Side-chain swaps in an antibody Fv against a LysM domain-containing protein

The starting design was an antibody Fv set against a LysM domain-containing protein from Bacillota, of which the sequence here may be a single domain. All structures and binding outcomes described here came from computational prediction, and none was measured in the laboratory.

Target sequence: MFCIYYEIKKGDTLYSISRRYNVDIEAIIMANPYINVYNLSIGDVICLPCVPQNKYNDFTRYIVEEGDTLGSIIEKKGINLGDLMEANDIDSIMLMPGTTILLPIND

Starting design: VH: QVQLVQSGAEVKKPGASVKVSCKAFGYTFTTNFIHWVRQAPGQGLEWVGWIFPFNGFTNYAQKFQGRVTMTRDTSISTAYMELSRLRSDDTAVYYCARLDAITLGWDIWGQGTMVTVSS VL: DIQMTQSPSSVSASVGDRVTIACRASESVNDRLNWYQQRPGKAPQLLIYAADNLHSGVPSRFSGSGSGTDFTLTINSLQPEDFATYYCQQRDDSPRTFGGGTKLEIK

Structure prediction before any mutation:
């Protein structure tokens, strides 16, 4: 299980974060037991738990574009956040335009 | 050994209430959601709601909102489901189940509690 | 509510057969679908989570597939202990909902 630390921004809800990153609300609540889900504050830092769900034997290279976020790449490419983290062997992904990351290919 | 042990069968009249208990063994009770699911005789499964024992937060299926109350006592690792204003179509086996944090499946189930509502 | 439709409602098969059970959701549930086995007189047991992942201790003759709205549970080389009712369950939205069940009878 990977833990991605996420800072709450204006307009965020657990629901919107859950849909954006494809992480279940119950998983977020269980990973953050001291957080009052009815009173999230801007600037609070939460753990987004993610678990690789598939074994991948192959991957493709993706050049990060200006404005890419983890959420936009996950949605655009249809991949699991935990699988993305595992394919790149990193605790957190820095999305700098022009750099290359690996996208898992689900056979 | 991880297990959930439920209270015994209940026979109730229409209009009464029932409170079913679910005691956890072999894991830290507060770390996982407890879901409640019921099954009418010869029928499929129906979700009632969940409680998070750490903080007592609940979420109920709309069908049961206003009639169900889920609580817990962390000192004895026990969850409770109380259903009020019982009617004959509430006759069912009521299960508690633990939500596993990794699989997000109900990996441990109680043995079930038969609640019979009859006049 | 997301409606889950299971087929067939019952099936009779011999030991060693391959059995396939279908589950269809009324709207996309992504991969947020679990399969449960319920033996007569017993509580359900988790078989498959996230559409295609075997739960710990589940024999490899069980497999799951699908995403979105169409899902399949397959039992290869059917064994006598597989006599049970099988349920699919979506966890994408509240309320959690189940298929109507498939009763597997061993000839």
């Amino acid at each position: 299980m990977f833990c991605i630390y996420y800072e709450i921004k204006k307009g965020d809800t657990l629901y919107s974060i859950s849909r954006r990153y494809n992480v279940d609300i119950e998983a977020i609540i269980m990973a953050n037991p001291y957080i009052n889900v009815y009173n999230l504050s801007i600037g609070d830092v939460i753990c987004l738990p993610c678990v690789p769900q598939n074994k991948y034997n192959d991957f493709t290279r993706y050049i990060v574009e200006e404005g890419d976020t983890l959420g936009s790449i996950i949605e655009k490419k249809g991949i699991n956040l935990g699988d993305l983290m595992e394919a790149n062997d990193i605790d957190s992904i820095m999305l700098m335009p022009g750099t290359t990351i690996l996208l898992p290919i689900n056979d | 050994q991880v297990q959930l042990v439920q209270s015994g069968a209940e026979v109730k009249k229409p209009g009464a209430s029932v409170k079913v208990s679910c005691k956890a063994f072999g894991y830290t009770f507060t770390t996982n959601f407890i879901h409640w699911v019921r099954q009418a005789p010869g029928q499929g499964l129906e979700w009632v709601g969940w409680i998070f024992p750490f903080n007592g937060f609940t979420n109920y299926a709309q069908k049961f909102q206003g009639r169900v109350t889920m609580t817990r006592d962390t000192s004895i690792s026990t969850a409770y489901m109380e259903l009020s204003r019982l009617r004959s179509d509430d006759t069912a086996v009521y299960y508690c189940a633990r939500l596993d944090a990794i699989t997000l499946g109900w990996d441990i189930w109680g043995q079930g509690t038969m609640v019979t509502v009859s006049s | 509510d997301i409606q889950m439709t299971q087929s067939p409602s019952s099936v009779s098969a011999s030991v060693g057969d391959r059995v396939t059970i279908a589950c269809r959701a009324s709207e996309s549930v992504n991969d947020r679908l679990n399969w449960y086995q319920q033996r007569p007189g017993k509580a359900p047991q988790l078989l498959i989570y996230a559409a295609d992942n075997l739960h710990s201790g589940v024999p490899s003759r069980f497999s799951g597939s699908g995403s979105g709205t169409d899902f399949t549970l397959t039992i290869n080389s059917l064994q006598p202990e597989d006599f049970a009712t099988y349920y699919c369950q979506q966890r994408d939205d509240s309320p959690r909902t189940f298929g109507g069940g498939t009763k597997l009878e061993i000839k």

Numbering runs sequentially along each chain rather than by an antibody scheme. Binder residues are marked VH or VL, and unmarked residues belong to the target.

VH made the largely nonpolar part of the interface. VH F33, VH F52, VH L99 and VH A101 gathered around the target helix carrying E26, I29 and M30, while VH L104 lay against D24 and A27. VH F54 and VH F57 reached the following loop, and VH I102 met V51. VL supplied the salt bridges, with VL R32 and VL R91 paired to D24, VL R96 to E26, and VL D92 to R19. Each new design was built on the best one so far, the incumbent, and compared with it.

The first design carried VH F54->W / VL N53->H. The phenylalanine had rested on P33 and Y34, and the asparagine had only grazed Q53. Predicted binding was about the same, so the start remained the incumbent. The tryptophan kept both contacts and hydrogen-bonded to the backbone of P33, while the histidine lay against Q53 and bonded to its backbone. New hydrogen bonds may bring little when they merely replace bonds to water.

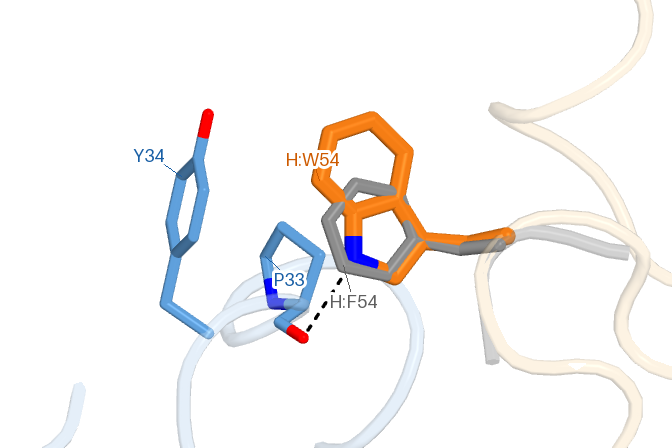
VH F54->W beside P33 and Y34, with the old side chain gray, the new one orange and target residues blue. Dashes in these pictures mark polar contacts in a single prediction; the description keeps to bonds found in a majority of the models.

VH F33->Y added a hydroxyl to the CDR-H1 ring that sat against E26, I29 and M30. Predicted binding was weaker. The variant could not be placed reliably on the target, so its contacts were unknown. Possibly this site had no room for a longer, more polar side chain.

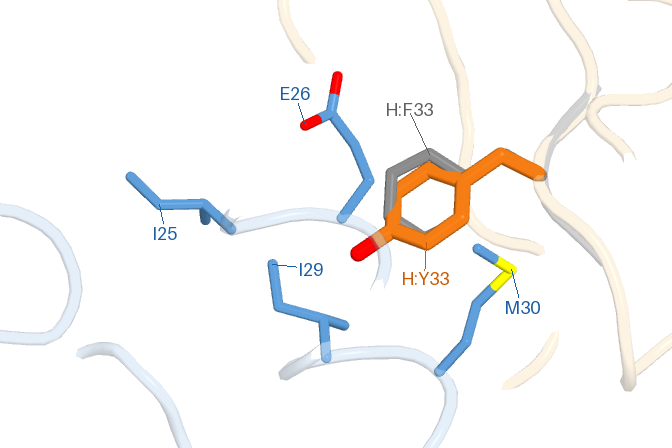
VH F33->Y overlaid on the incumbent's pose, with I25, E26, I29 and M30.

In CDR-H3, VH A101->Y put a large ring where a methyl group had touched M30. The swap weakened predicted binding and left the pose uncertain. An alanine in direct contact often marks a tight space, and crowding against M30 was a plausible cause.

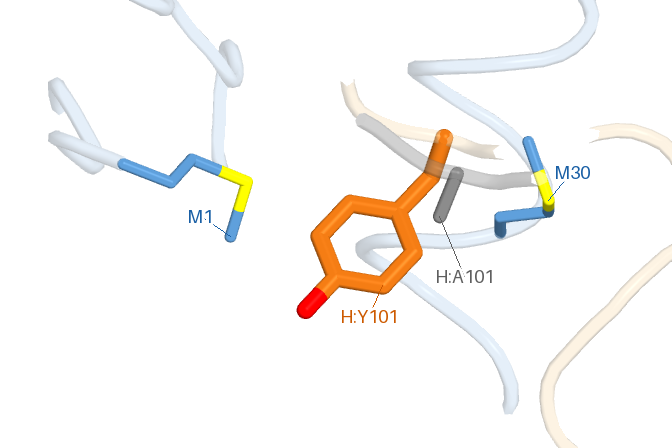
VH A101->Y with target residues M1 and M30.

VH L104->R replaced the CDR-H3 leucine lying on D24 and A27. Predicted binding came out weaker, with no dependable pose to inspect. Although the acids D24 and E26 were nearby, a long, charged side chain may have fitted poorly over the small nonpolar surface of A27.

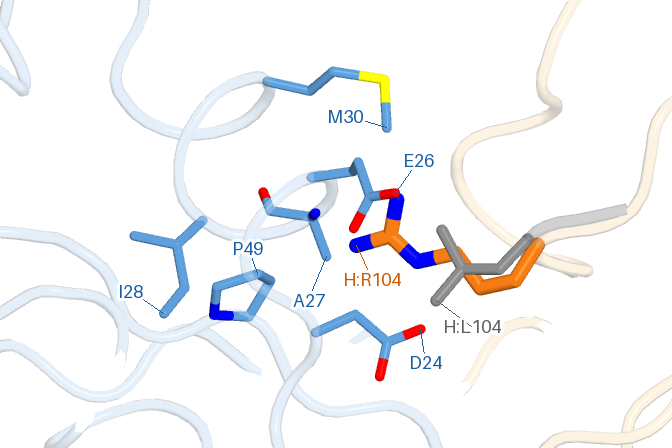
VH L104->R overlaid on the incumbent's pose, among D24, E26, A27 and M30.

The next design combined VH N32->L / VL R91->Y. The CDR-H1 asparagine had brushed M30, and the CDR-L3 arginine had formed a salt bridge with D24. Together the swaps gave weaker predicted binding and no trustworthy placement. Tyrosine cannot form that bridge, but its bulk or the new leucine could equally have been responsible.

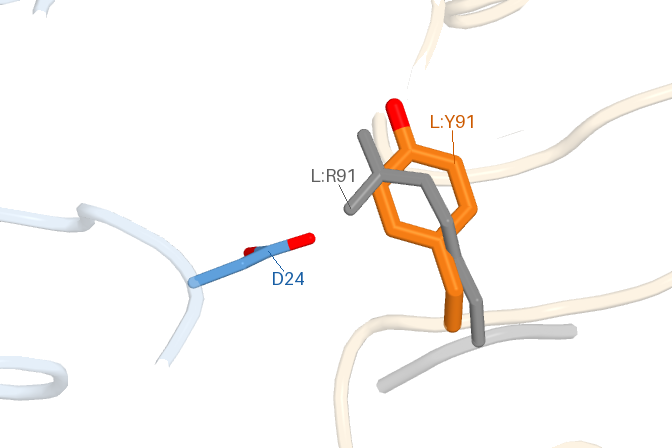
VL R91->Y overlaid on the incumbent's pose, next to D24.

VH L99->Y / VL R91->S changed the same partner of D24, along with the CDR-H3 leucine that touched E26 and M30. Predicted binding was weaker, and the arrangement of the complex was unresolved. The tyrosine may have crowded the helix, though neither swap was tested alone.

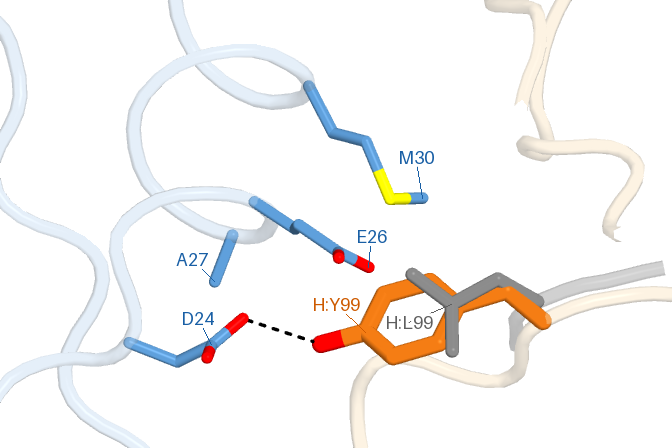
VH L99->Y with D24, E26, A27 and M30.

VH F57->L exchanged the CDR-H2 ring resting on Y38 for a smaller, branched side chain. Predicted binding was stronger, and this design became the incumbent. The leucine kept the contact with Y38 and also reached I29, while across the interface VL D52 gained a salt bridge with K55. A less bulky residue here may have let the whole Fv settle more favorably.

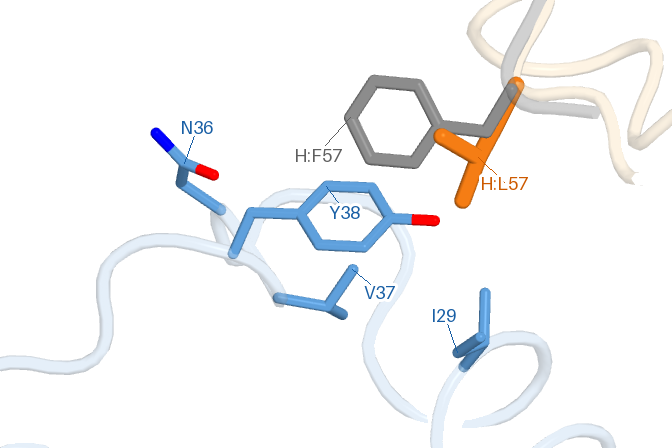
VH F57->L with I29, N36, V37 and Y38.

On that background came VH F54->I / VL R32->P. The phenylalanine had covered P33 and Y34. The CDR-L1 arginine had hydrogen-bonded to N22 and lain against D24 in a salt bridge, though close to the like charge of R19. This pair weakened predicted binding. The isoleucine retained both loop contacts, but the proline lost all the arginine's partners and only skimmed Q53. VH I102 left V51, while VH W50 gained contact with E26 and I29, and VH L57 with V37. The lost polar contacts, or proline's constraint on the backbone, seemed the likelier cause, although the swaps were not separated.

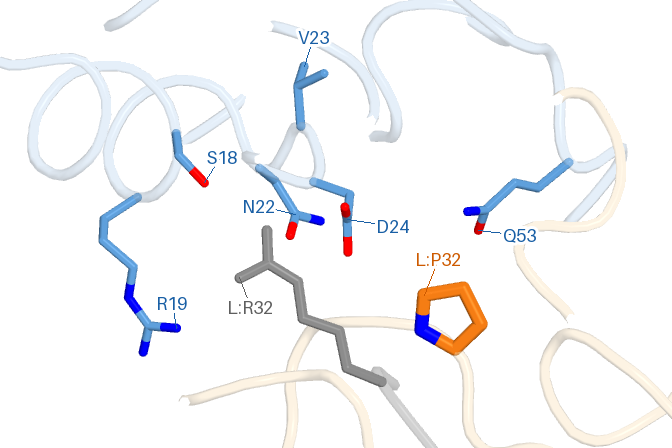
VL R32->P with R19, N22, D24 and Q53.

VH H35->K altered a CDR-H1 histidine that hydrogen-bonded to E26. The result was weaker predicted binding. The lysine formed a salt bridge with E26, VL R96 gained one with D24, and VL D93 bonded to Y15, while VH I102 lost V51. These contacts did not readily explain the outcome, though the cost of taking a charged lysine out of water may have outweighed the new pairings.

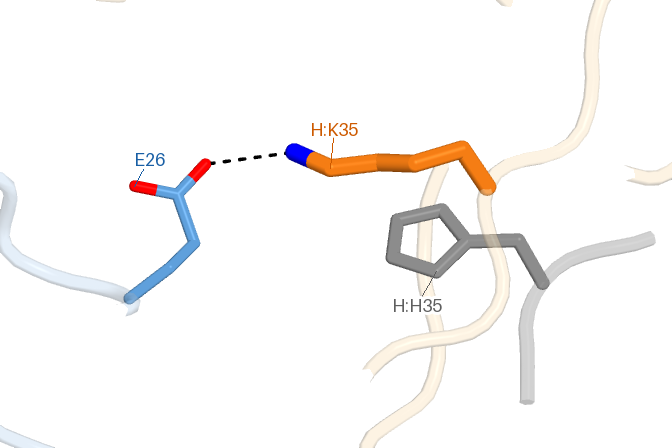
VH H35->K beside E26.

VL A50->Y / VL S94->Y enlarged two small residues. The alanine in CDR-L2 had made only glancing contact with Q53 and K55, and the serine in CDR-L3 had no consistent partner. Predicted binding became stronger, and both swaps joined the incumbent. VL Y50 lay against Q53 and made a backbone hydrogen bond with K55, while VL Y94 hydrogen-bonded to E26. The tyrosines probably filled space that the small residues had left unused, but the share owed to each was unknown.

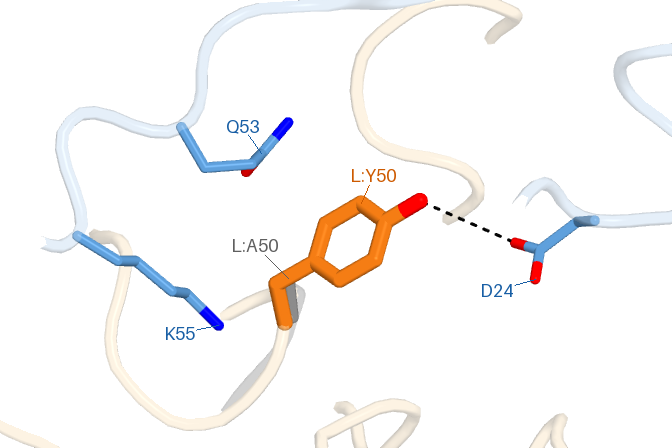
VL A50->Y with D24, Q53 and K55.

VL R91->D reversed the charge of a residue salt-bridged to D24. Predicted binding was essentially unchanged, and the incumbent stayed. The aspartate hardly reached D24, but VL D93 bonded to Y15, VL Y94 settled against E26, and VL R32 was no longer close to R19. These adjustments may have offset the loss. At least on this background the bridge appeared dispensable, which cautioned against blaming it for the earlier paired swaps at this position.

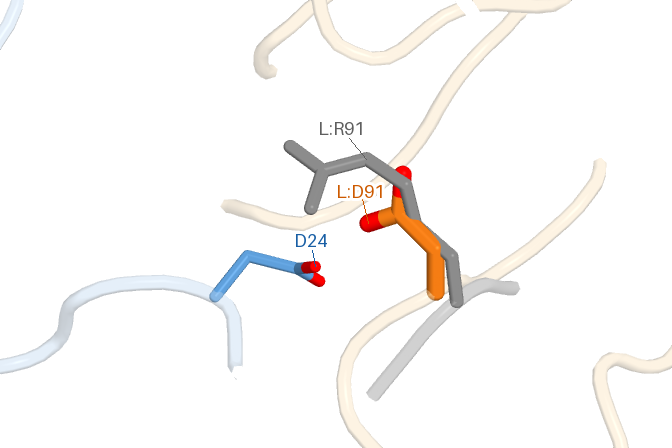
VL R91->D beside D24.

VH F54->Y added a hydroxyl to the CDR-H2 ring on P33 and Y34. Predicted binding held level, and the swap was not kept. The tyrosine touched the same two residues, although K55 lost a salt bridge with VL D31 and its backbone hydrogen bond with VL Y50. As with tryptophan, this patch seemed to accept another aromatic ring without rewarding it.

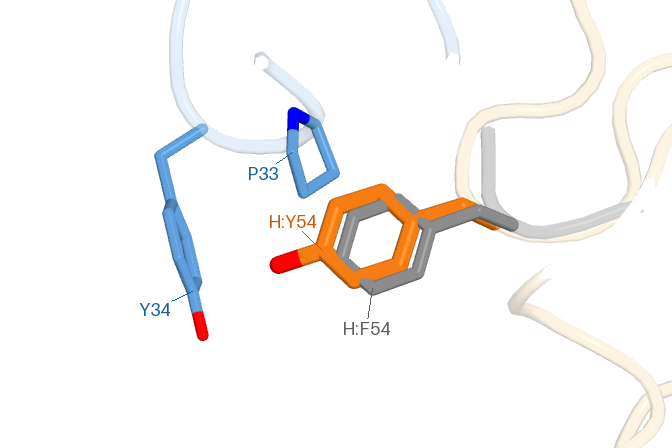
VH F54->Y with P33 and Y34.

VH L104->F kept the residue over D24 and A27 nonpolar but made it larger. Predicted binding was weaker than the incumbent's. The ring left D24 and lay on E26, A27 and M30. Among the changes elsewhere, VL Y94 gained I25, but VH F52 came away from P33 and VL Y50 from Q53. Taken with the arginine variant, this suggested that side chains larger than leucine disturbed the surrounding fit.

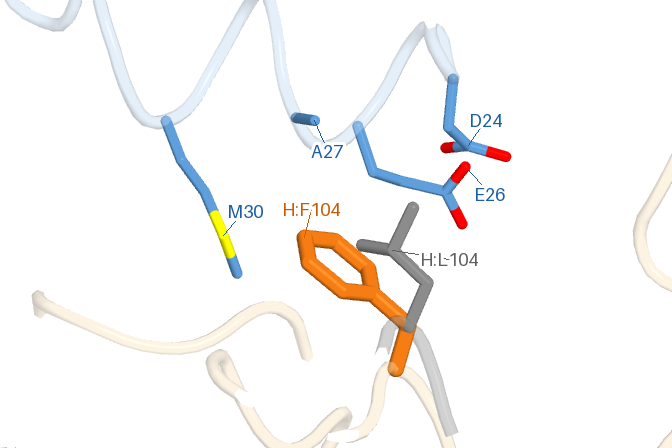
VH L104->F with D24, E26, A27 and M30.

VL N53->R / VL Y94->R introduced two positive charges. The CDR-L2 asparagine had lightly touched Q53 and K55, and the tyrosine had hydrogen-bonded to E26. Predicted binding was far weaker. VL R53 only grazed Q53 and N54, and VL R94 found no stable partner. E26 also lost its bond from VH H35, and K55 its links to VL D31 and VL Y50. Extra positive charge near K55 and the existing VL arginines may have unsettled both polar networks, with neither swap singled out.

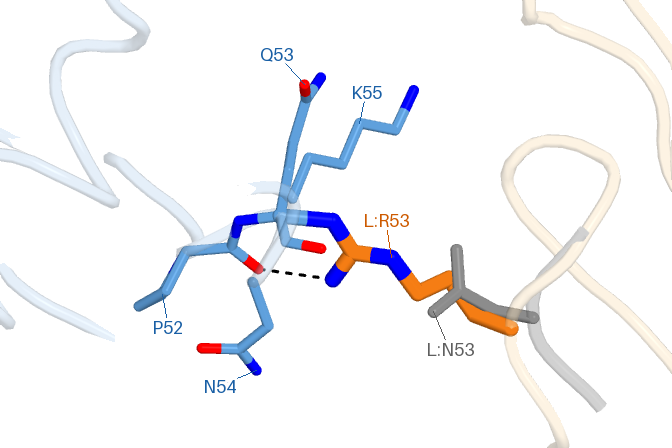
VL N53->R with target residues P52, Q53, N54 and K55.

VH F33->Q / VH I102->L changed the ring on E26, I29 and M30 together with the CDR-H3 contact to V51. This design had much weaker predicted binding, and its pose shifted. The glutamine still met E26 and M30, but the leucine only brushed M1. VH N55 gained a bond to the backbone of P33, while VH H35 lost E26, VH A101 lost M30 and VL D31 lost K55. A polar amide may have suited the surface around M30 poorly, though the CDR-H3 swap could also have moved the binder.

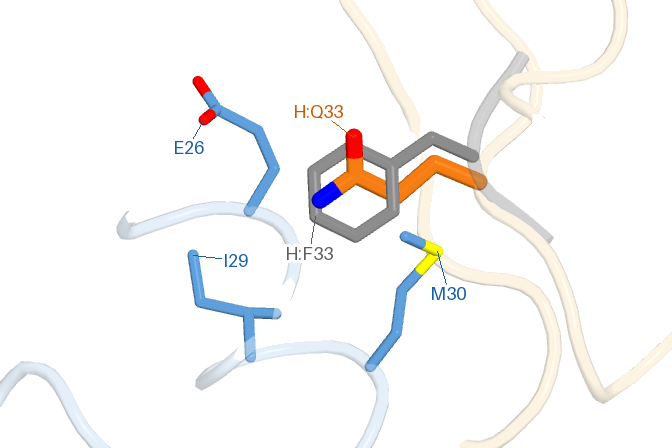
VH F33->Q with E26, I29 and M30.

VH F33->L replaced that same ring on E26, I29 and M30, with no accompanying swap. Predicted binding was stronger, making this the new incumbent. The leucine kept E26 and M30 and gave up I29. Around it, VH W50 hydrogen-bonded to E26, VH N55 bonded to the backbone of P33, and VL Y94 closed against E26. A smaller side chain that stayed nonpolar probably let its neighbors approach, a combination that neither tyrosine nor glutamine offered.

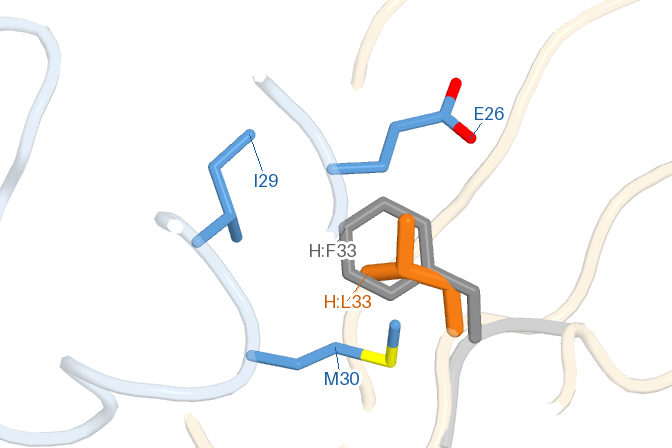
VH F33->L with E26, I29 and M30.

VL R96->L removed the CDR-L3 charge that paired with E26. There was no appreciable change in predicted binding, so the arginine was retained. The leucine made no lasting target contact, and VH W50 lost its hydrogen bond to E26. With other partners around that glutamate, the salt bridge may have added little.

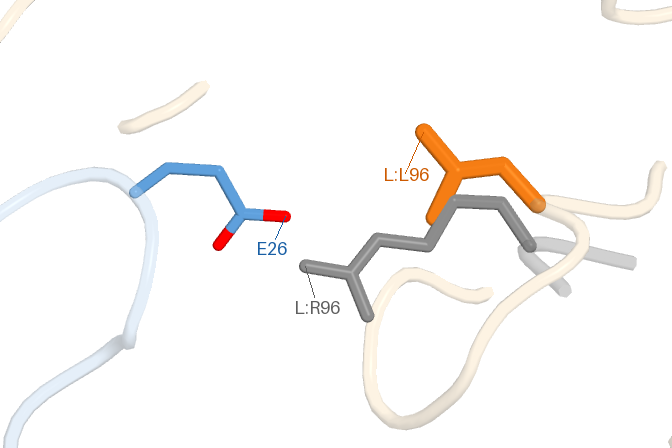
VL R96->L beside E26.

VL R32->K kept the positive charge at the position that bonded to N22, paired with D24 and sat near R19. Predicted binding stayed about the same, and the incumbent stood. The lysine preserved the bridge to D24 and remained near R19, but lost N22. That hydrogen bond therefore seemed of minor importance.

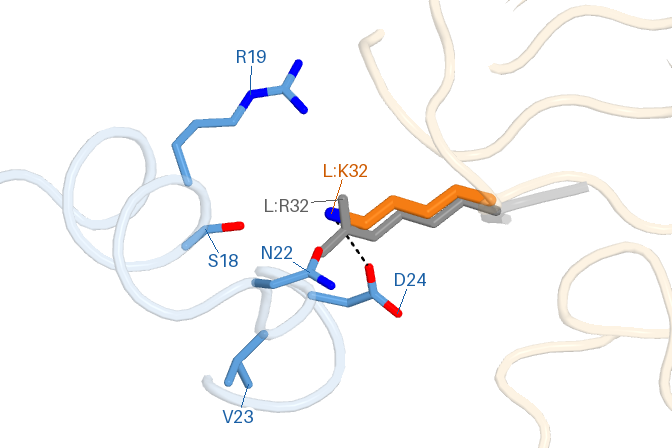
VL R32->K with S18, R19, N22, V23 and D24.

The best design overall carried VH F33->L / VH F57->L / VL A50->Y / VL S94->Y. Its predicted binding was far stronger than that of the start, with moderate confidence in the modelled interface.

Final design: VH: QVQLVQSGAEVKKPGASVKVSCKAFGYTFTTNLIHWVRQAPGQGLEWVGWIFPFNGLTNYAQKFQGRVTMTRDTSISTAYMELSRLRSDDTAVYYCARLDAITLGWDIWGQGTMVTVSS VL: DIQMTQSPSSVSASVGDRVTIACRASESVNDRLNWYQQRPGKAPQLLIYYADNLHSGVPSRFSGSGSGTDFTLTINSLQPEDFATYYCQQRDDYPRTFGGGTKLEIK

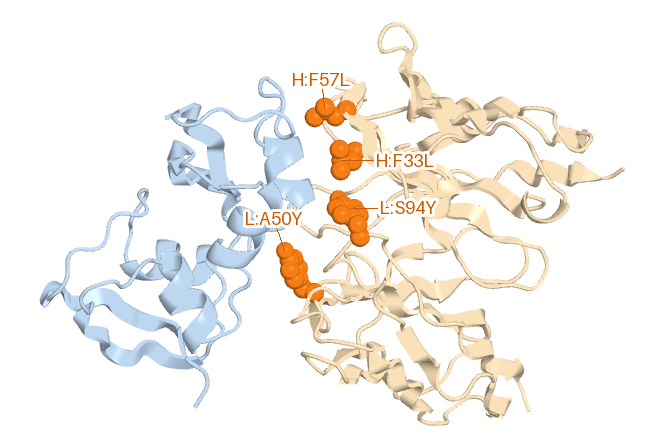
The whole final complex, with the target pale blue, the binder pale orange and side chains that differ from the start as orange spheres.

Against this target, the predictions favored compact nonpolar side chains over the helix bearing A27, I29 and M30 and beside Y38. Leucine was preferred to phenylalanine at VH 33, VH 57 and VH 104, with VH W50, VH F52, VH L99 and the small VH A101 completing that surface. Over P33 and Y34, VH 54 tolerated different aromatic rings.

On the polar side, the predictions favored tyrosines at VL 50 and VL 94, tested as a pair, to reach Q53, K55 and E26. The best design gave E26 neutral hydrogen-bond donors in VH W50 and VL Y94, offered D24 a positive residue at VL 32, where arginine and lysine served alike, and set VL D92 and VL D52 against R19 and K55. The salt bridges from VL R91 and VL R96 could each be given up with little predicted effect.

The swaps to avoid, by these predictions, were added bulk at VH 33, VH 101 or VH 104 and lysine at VH 35. Proline at VL 32, glutamine at VH 33, tyrosine at VH 99 and arginines at VL 53 and VL 94 were also suspect, though each appeared only in a paired swap. Overall, a close fit around the helix was favored over extra charge near its acidic residues.